# A nanobody against Marinimicrobia acylphosphatase

The target is an acylphosphatase from Candidatus Marinimicrobia, a member of a family of small enzymes that hydrolyze acyl phosphates.

Target sequence: MKINVKMTVQGVVQGVGFRYFAMRKAAMFQVFGFVQNLDNGDVYIEAEGEEGLVNDFVREIQIGPMFGTVTDVIKNRSEKLVGYHRFEVRF

Starting nanobody (VHH, 125 residues): QVQLVESGGGSVQAGGSLRLSCAASGTTSGIVELGWFRQAPGKEREGVAALDRNIDFTYYADSVKGRFTVSLDNAKNTVYLQMNSLKPEDTALYYCAAYVVRPTRRGRRSATMYWGQGTQVTVSA

Structure prediction before any mutation:
């Protein structure tokens, strides 16, 4: 079953390589969507794919890269798909 | 338990180079990233360079991009920091760090940072 998860990632998450960390993890779990920095210092992610693999991706995002600190992840799970075909960094 | 031993620090004139080494030992199977932090007197510790053991992911602080290179010898569990074109503002205590991720109950994961004792780098004008 495929799902879509939208995430707002809070903490020390900009300027620490987070967007590239997310892109590499998305490739690992065959997750499609995008990642972008928000003006308020948060990172926003949409992730779409097989439920088990999306859940694994979310767990990696909750950990984050070693230079960052993830303090919270606000998640919205849906079974309605956007239909992404790649994972990209958006500005 | 992970133990980290740094070496290669010292004094150098501006424009010079140093190479730091950090050997990881103990229970190293959970290490996912290895890297370097530094702390100058009166400043907070900051990340310098890091790499993932298993995938092609490296990260550098903007202040060191193009001058420093992090690398890993996986067989020796040893991370290196090649520091070129050194400046007085690079003067700091440099720490090796290992980022260890382990599974917890119910498929959750946790992260722990292990630190070396630090090695001093001093760059004179």
């Amino acid at each position: 079953m495929k799902i879509n998860v939208k995430m707002t990632v809070q903490g020390v998450v900009q300027g620490v390589g987070f967007r590239y960390f997310a892109m590499r993890k998305a490739a690992m779990f065959q997750v499609f969507g995008f990642v972008q920095n928000l003006d308020n210092g948060d990172v926003y992610i949409e992730a779409e794919g097989e439920e088990g693999l999306v859940n694994d991706f979310v767990r990696e995002i909750q950990i984050g890269p070693m230079f960052g600190t993830v303090t919270d992840v606000i998640k919205n799970r849906s079974e309605k798909l956007v239909g992404y075909h790649r994972f990209e960094v958006r500005f | 338990q992970v133990q980290l031993v740094e070496s290669g620090g010292g004094s150098v004139q501006a424009g010079g180079s140093l190479r730091l080494s950090c050997a990881a030992s103990g229970t190293t199977s959970g290490i996912v990233e290895l890297g370097w932090f530094r702390q100058a007197p009166g400043k907070e510790r900051e990340g310098v360079a890091a790499l993932d053991r298993n995938i092609d992911f490296t990260y550098y602080a903007d202040s060191v991009k193009g001058r420093f290179t992090v690398s890993l010898d996986n067989a020796k569990n040893t991370v290196y920091l090649q520091m070129n074109s050194l400046k007085p503002e690079d003067t700091a205590l440099y720490y090796c760090a290992a980022y260890v991720v382990r599974p917890t109950r119910r498929g959750r994961r946790s992260a722990t940072m292990y630190w070396g004792q630090g090695t001093q780098v001093t760059v004179s004008a």

The target site comprises a helical stretch bearing Y20, F21, R24, K25 and M28, another bearing R59, E60 and I63, and loops containing V16 and G64 to F67. Initially, the binder's CDR2 faces the first helix, CDR3 covers I63, and several binder segments surround M66 and F67.

All structures and effects on binding described here are computed, not measured. Numbering runs sequentially along each chain, without an antibody scheme. Mutations are always in the binder, and each mutant is built from and compared with the current lead, the best design up to that point.

## The flanking loops and the helix face

The first mutant combines L34Y in CDR1 with S110W in CDR3, at positions that only graze target M66 and I63, respectively. The pair is predicted to be harmful. Y34 remains marginal, W110 finds no lasting partner, and binder F57 loses target F21. The added bulk may disturb the loops without contributing useful surface.

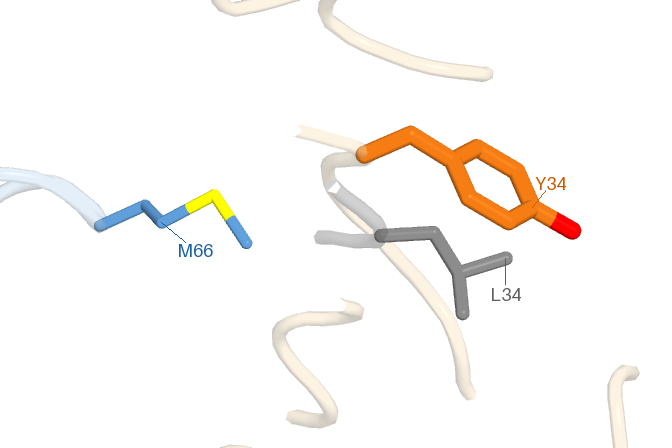
L34Y beside target M66, with the old side chain gray, the new one orange and target residues blue. Throughout, dashed lines are the polar contacts of just the one model drawn; the text goes by what most predictions agree on, which may be fewer bonds.

Next come I55D and S110V. Binder I55, in CDR2, rests against target R24 and M28, while S110 brushes target I63. This mutant is predicted to be beneficial and becomes the current lead. D55 forms a salt bridge with target R24, as does the unchanged binder D52, whereas V110 stays peripheral. Matching the helix's positive charge is the likely gain, though the mutations are not tested separately.

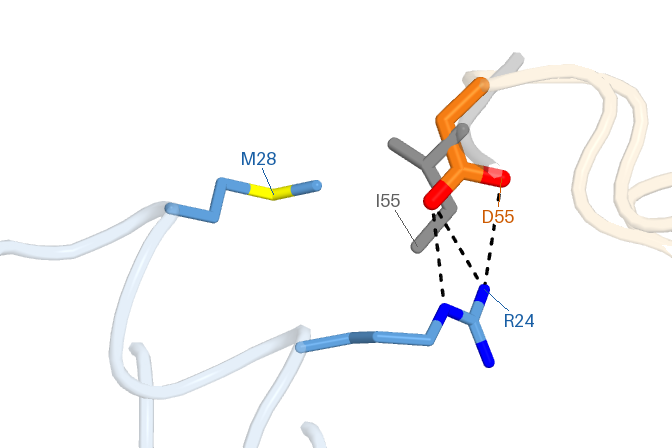
I55D with target R24 and M28.

G35A alters a CDR1 glycine lying just within reach of target M66, and Y59L replaces a CDR2 ring that leans on target F67. Together they are predicted to be strongly deleterious, and the binder cannot be placed with confidence. Crowding at position 35 or loss of the aromatic surface could be responsible.

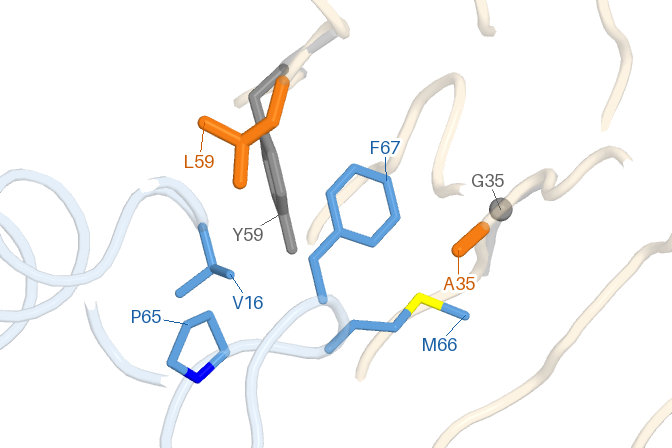
Y59L and G35A, laid onto the earlier design's pose, with target V16, P65, M66 and F67.

L34W enlarges the residue skimming target M66, while D52F removes a CDR2 aspartate that pairs with target R24 and K25. The combination is predicted to be harmful. F52 lies against target F21 and R24, and W34 gains nothing. Nonpolar contact seems a poor substitute for charge pairing here.

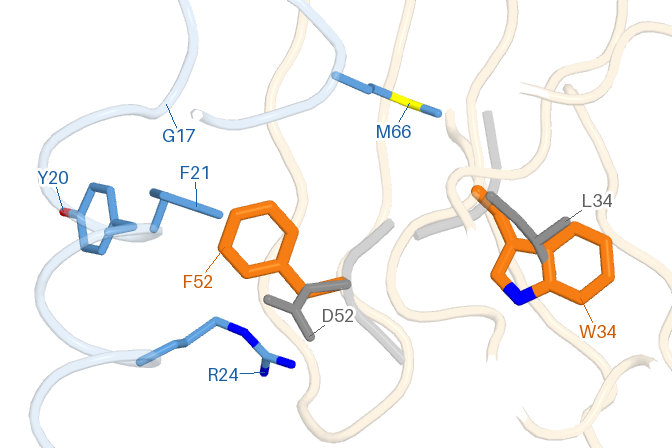
D52F and L34W, with the old binder laid onto the new pose, near target F21, R24 and M66.

In CDR2, N54R changes a residue at the fringe of target M28, and F57Y adds a hydroxyl to the ring contacting target Y20 and R24. Predicted to be helpful, this mutant takes over as the current lead. R54 reaches target E60 for a salt bridge, despite approaching the like-charged target K25, and Y57 keeps contact with R24. A more polar CDR2 may suit this charged surface, but neither mutation can be credited alone.

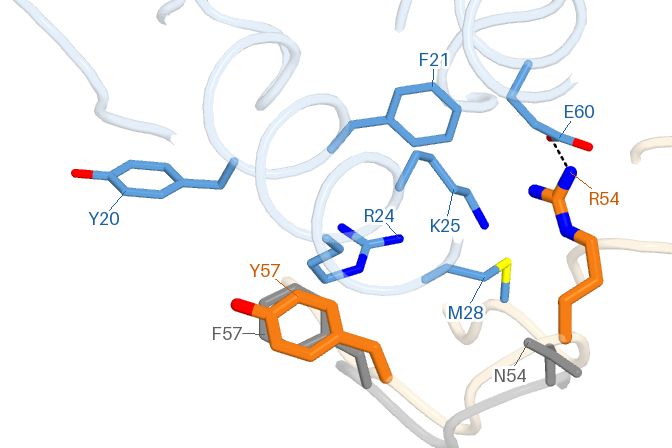
N54R and F57Y with target Y20, R24, K25, M28 and E60.

## CDR2 and the residues around the methionine

D52I is paired with Y59Q. Binder D52 bridges target R24 and K25, while Y59 touches target F67 and hydrogen-bonds to the M66 backbone. The result is predicted to be very harmful. I52 has no stable contact, Q59 meets target V16 and F67 without the hydrogen bond, and binder R54 loses target E60. CDR2 appears to loosen on both the helix and the loop.

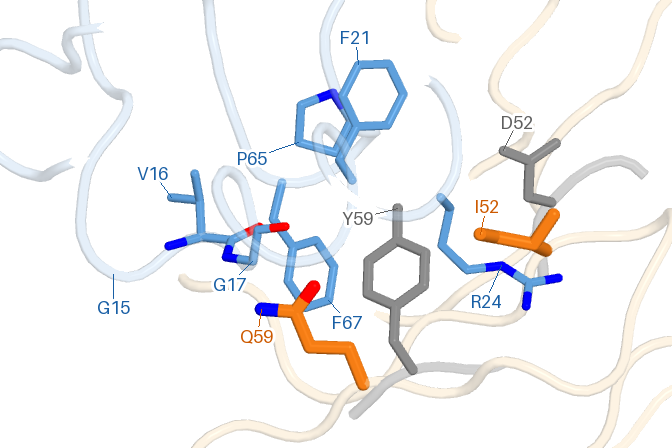
Y59Q and D52I with target V16, F21, R24 and F67.

Another mutant exchanges the same salt-bridging aspartate through D52T and adds R108H, at a CDR3 position with no regular target partner. It is predicted to be strongly deleterious. T52 scarcely reaches target R24, and binder R54 again parts from target E60. Because H108 also stays off the target, the missing carboxylate is the likelier cause.

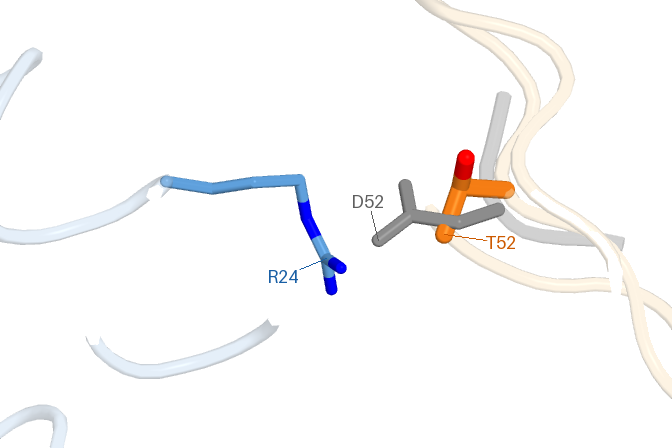
D52T near target R24, with the old binder laid onto the new pose.

E33Q neutralizes a CDR1 residue lying against target M66, and Y57H shrinks the ring beside target R24. This pairing is predicted to be deleterious. Q33 hydrogen-bonds to the backbone of target G64 and M66, and H57 to target R24, but binder D52 and D55 both lose their salt bridges to that arginine. The new hydrogen bonds apparently do not repay the loss.

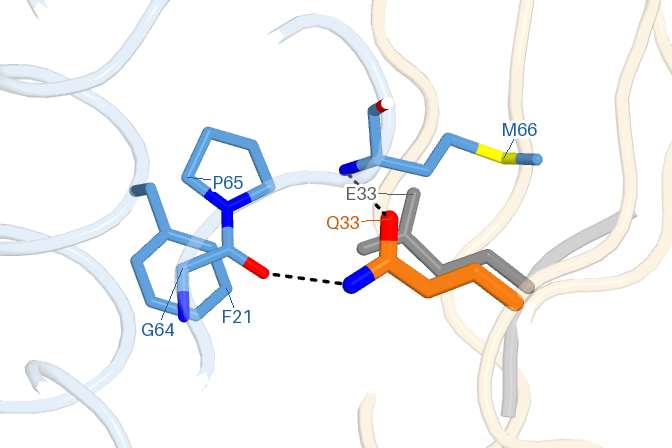
E33Q with target F21, G64, P65 and M66.

R54S removes the arginine between target E60 and K25, while M113N changes a CDR3 residue touching target M66. The mutant is predicted to be neutral, so the current lead stays. S54 hydrogen-bonds to target K25, and N113 still contacts M66. Relief of charge repulsion may offset the lost E60 salt bridge.

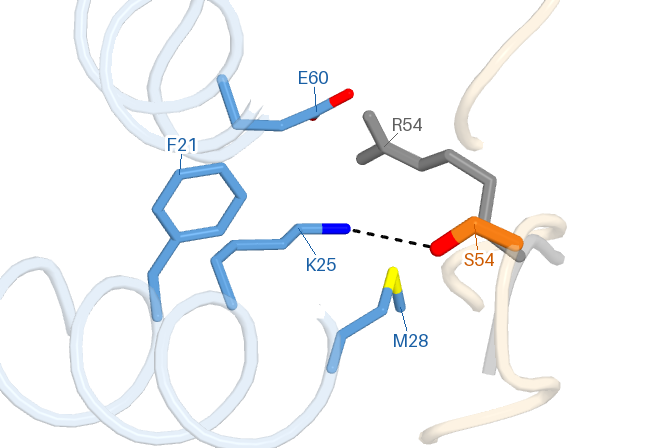
R54S with target F21, K25, M28 and E60.

D52H and D55E alter the aspartates that engage target R24, with D52 also holding target K25. Their joint effect is predicted to be harmful. H52 only brushes K25, and the longer E55 turns to target K25 and M28. Neither now pairs with R24, suggesting that the placement of negative charge matters as well as its presence.

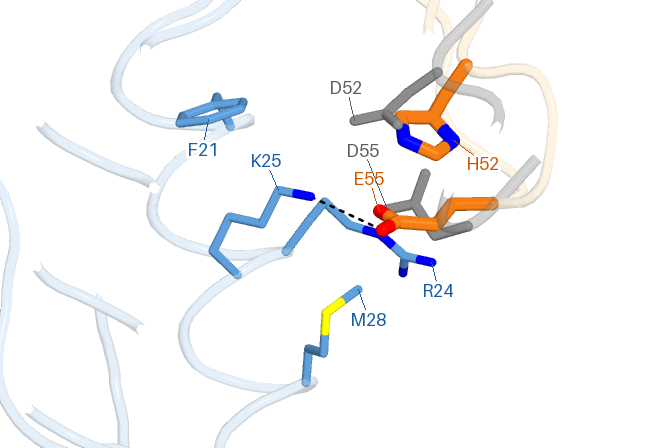
D55E and D52H with target F21, R24, K25 and M28.

## CDR3 and the M66 loop

A50Y enlarges a CDR2 alanine set against target M66 and F67. Its partner, Y99F, takes the hydroxyl from a CDR3 tyrosine that hydrogen-bonds to the target I63 backbone and covers I63, P65 and M66. The mutant is predicted to be deleterious. F99 loses the hydrogen bond and P65. Y50 keeps the alanine's contacts, but binder F37 and Y59 lose theirs with target M66, possibly through crowding.

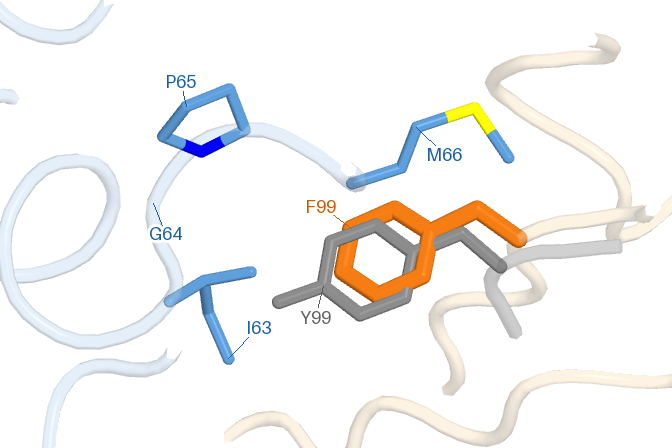
Y99F with target I63, G64, P65 and M66.

In CDR1, E33G deletes a side chain resting on target M66, and G35L adds one where glycine hardly meets that residue. This is predicted to be severely harmful, and no reliable binding arrangement emerges. As with G35A, there may be no room for a side chain at position 35, although losing E33 could also matter.

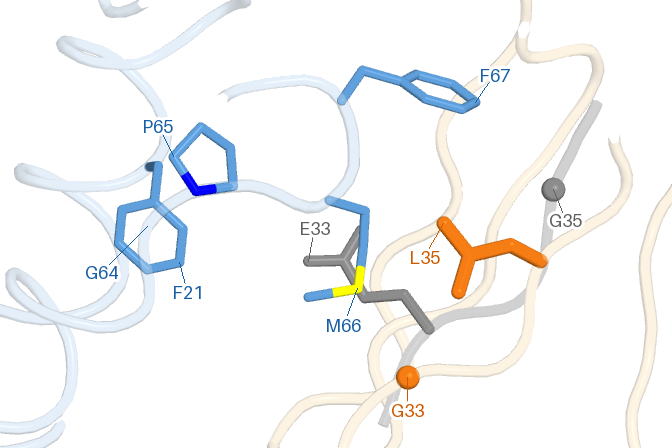
E33G and G35L with target F21, P65, M66 and F67.

D52N removes the charge facing target R24 and K25, while Y99F again removes the hydroxyl bonded to the target I63 backbone. A strongly deleterious effect is predicted. N52 makes only slight contact with R24, and F99 retains I63 and M66 without the hydrogen bond. Asparagine closely matches aspartate in shape, which points to a need for charge at position 52.

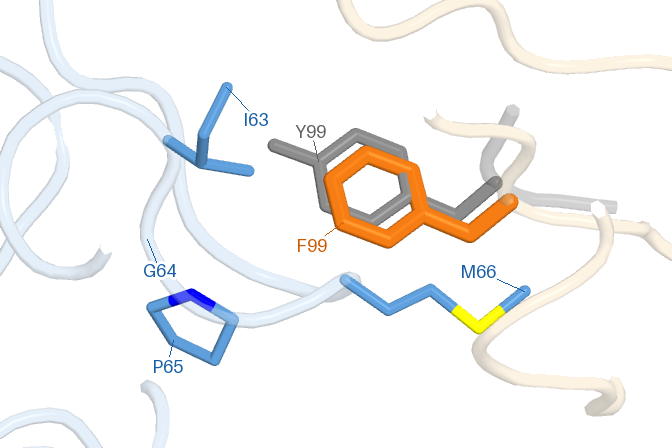
Y99F in the D52N mutant, with target I63, G64, P65 and M66.

D55N neutralizes the other partner of target R24, and Y59K replaces the ring beside target M66 and F67. The pair is predicted to be highly harmful, leaving the binder's position uncertain. Both mutations make CDR2 more positive, which probably suits the basic helix poorly, and lysine offers F67 no aromatic face.

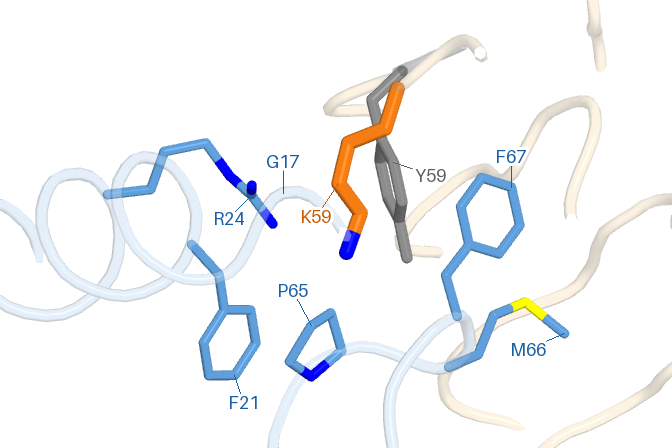
Y59K, laid onto the earlier design's pose, with target F21, R24, M66 and F67.

Y99V shortens the residue spanning target I63, P65 and M66, while M113Y places a ring at another M66 contact. This mutant is predicted to be strongly deleterious. V99 keeps only M66, and Y113 gains a hydrogen bond to that residue's backbone. A nonpolar, branched residue at 99 or extra bulk at 113 may fit the loop badly, but the contacts do not settle which.

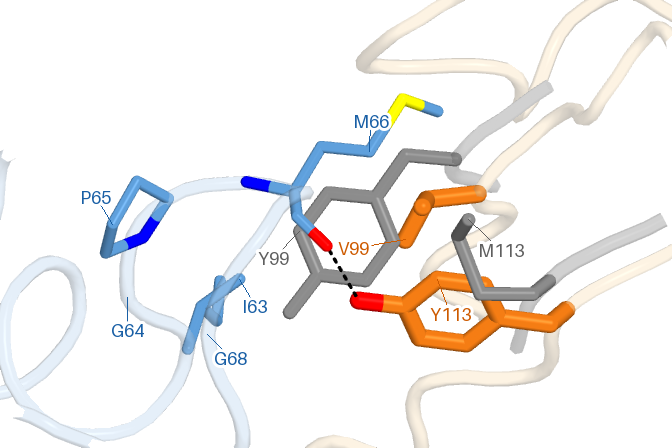
Y99V and M113Y with target I63, P65 and M66.

A97F enlarges a CDR3 alanine at the edge of target M66, and Y99K puts a charge in place of the tyrosine covering I63, P65 and M66. The combination is predicted to be very harmful, with no dependable model of the complex. Crowding, or a charge against this nonpolar patch, could explain it.

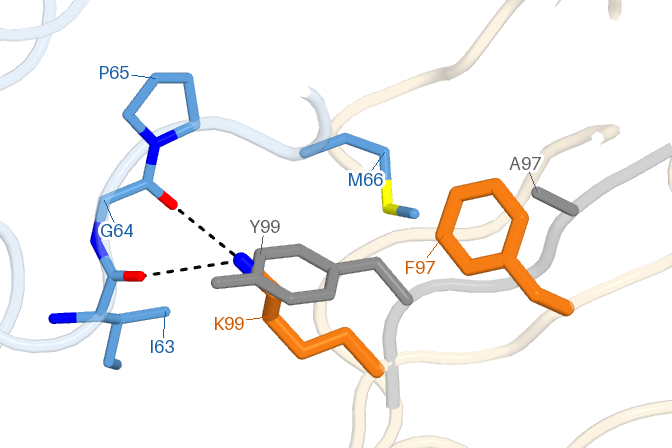
Y99K and A97F with target I63, G64, P65 and M66.

## The rim of the helical patch

R54Q replaces the arginine near target K25 and E60, and Y99N replaces the tyrosine over target I63, P65 and M66. The mutant is predicted to be harmless, and the current lead is retained. Q54 hydrogen-bonds to target K25 and E60 and touches M28, while N99 only skims I63 and M66. A better fit at 54 may mask a cost at 99, but the tyrosine is evidently not indispensable in this context.

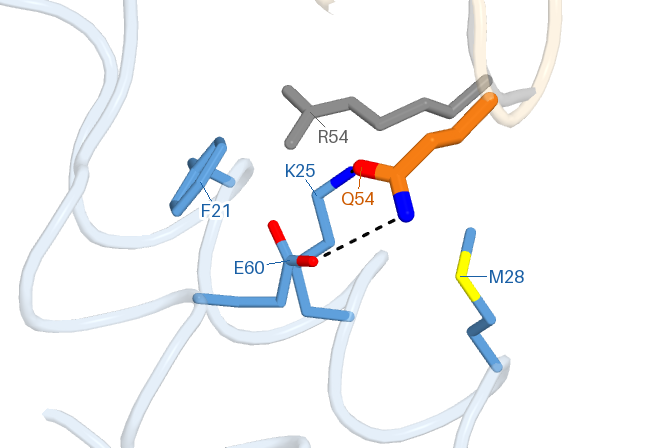
R54Q with target F21, K25, M28 and E60.

L34V trims the leucine that grazes target M66, and R54S again removes the arginine between target K25 and E60. This mutant is predicted to be beneficial and becomes the current lead. S54 hydrogen-bonds to K25, binder Y57 regains target Y20, and V34 remains marginal. Since R54S is neutral alongside M113N, either V34 helps indirectly or N113 hides a benefit of the serine.

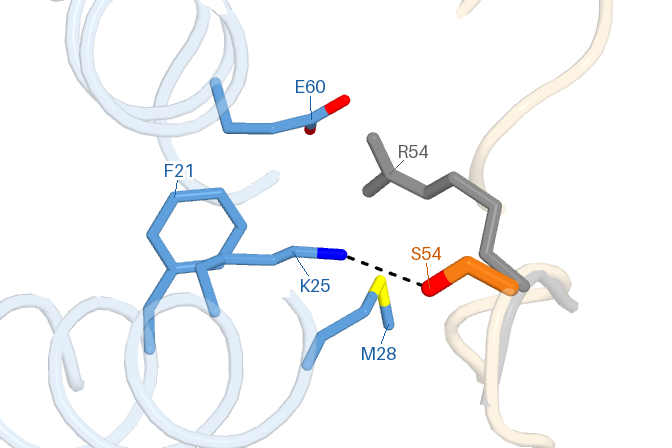
R54S in the L34V mutant, with target F21, K25, M28 and E60.

## The resulting interface

The best design overall carries L34V, N54S, I55D, F57Y and S110V. It is predicted to bind much better than the starting nanobody, with moderate confidence in the modelled interface.

Final sequence: QVQLVESGGGSVQAGGSLRLSCAASGTTSGIVEVGWFRQAPGKEREGVAALDRSDDYTYYADSVKGRFTVSLDNAKNTVYLQMNSLKPEDTALYYCAAYVVRPTRRGRRVATMYWGQGTQVTVSA

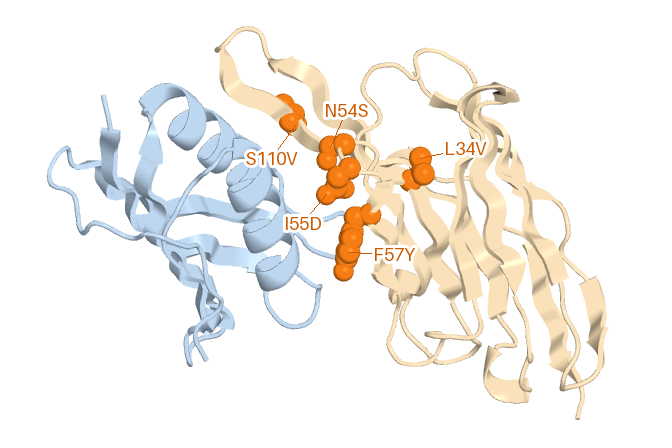
The whole final complex, with the target pale blue, the binder pale orange and side chains that differ from the start as orange spheres.

Because every mutant carries paired changes, preferences at single positions are inferences. Against target R24 and K25, the predictions favor aspartates at binder positions 52 and 55, an uncharged polar residue such as serine at 54, and tyrosine at 57 beside target Y20 and R24. Every mutant that replaces either aspartate fares worse, whereas the salt bridge to target E60 appears dispensable.

Around target I63, M66 and F67, they favor a largely nonpolar cradle of binder F37, A50, Y59, V101, A111 and M113, with E33 and Y59 hydrogen-bonding to the M66 backbone. Tyrosine is the best-supported choice at 99, although asparagine is tolerated alongside Q54. The predictions argue against large aromatics at 34, 50 and 97, any side chain at 35, loss of the ring at 59, and new contacts gained at the expense of the salt bridges to target R24.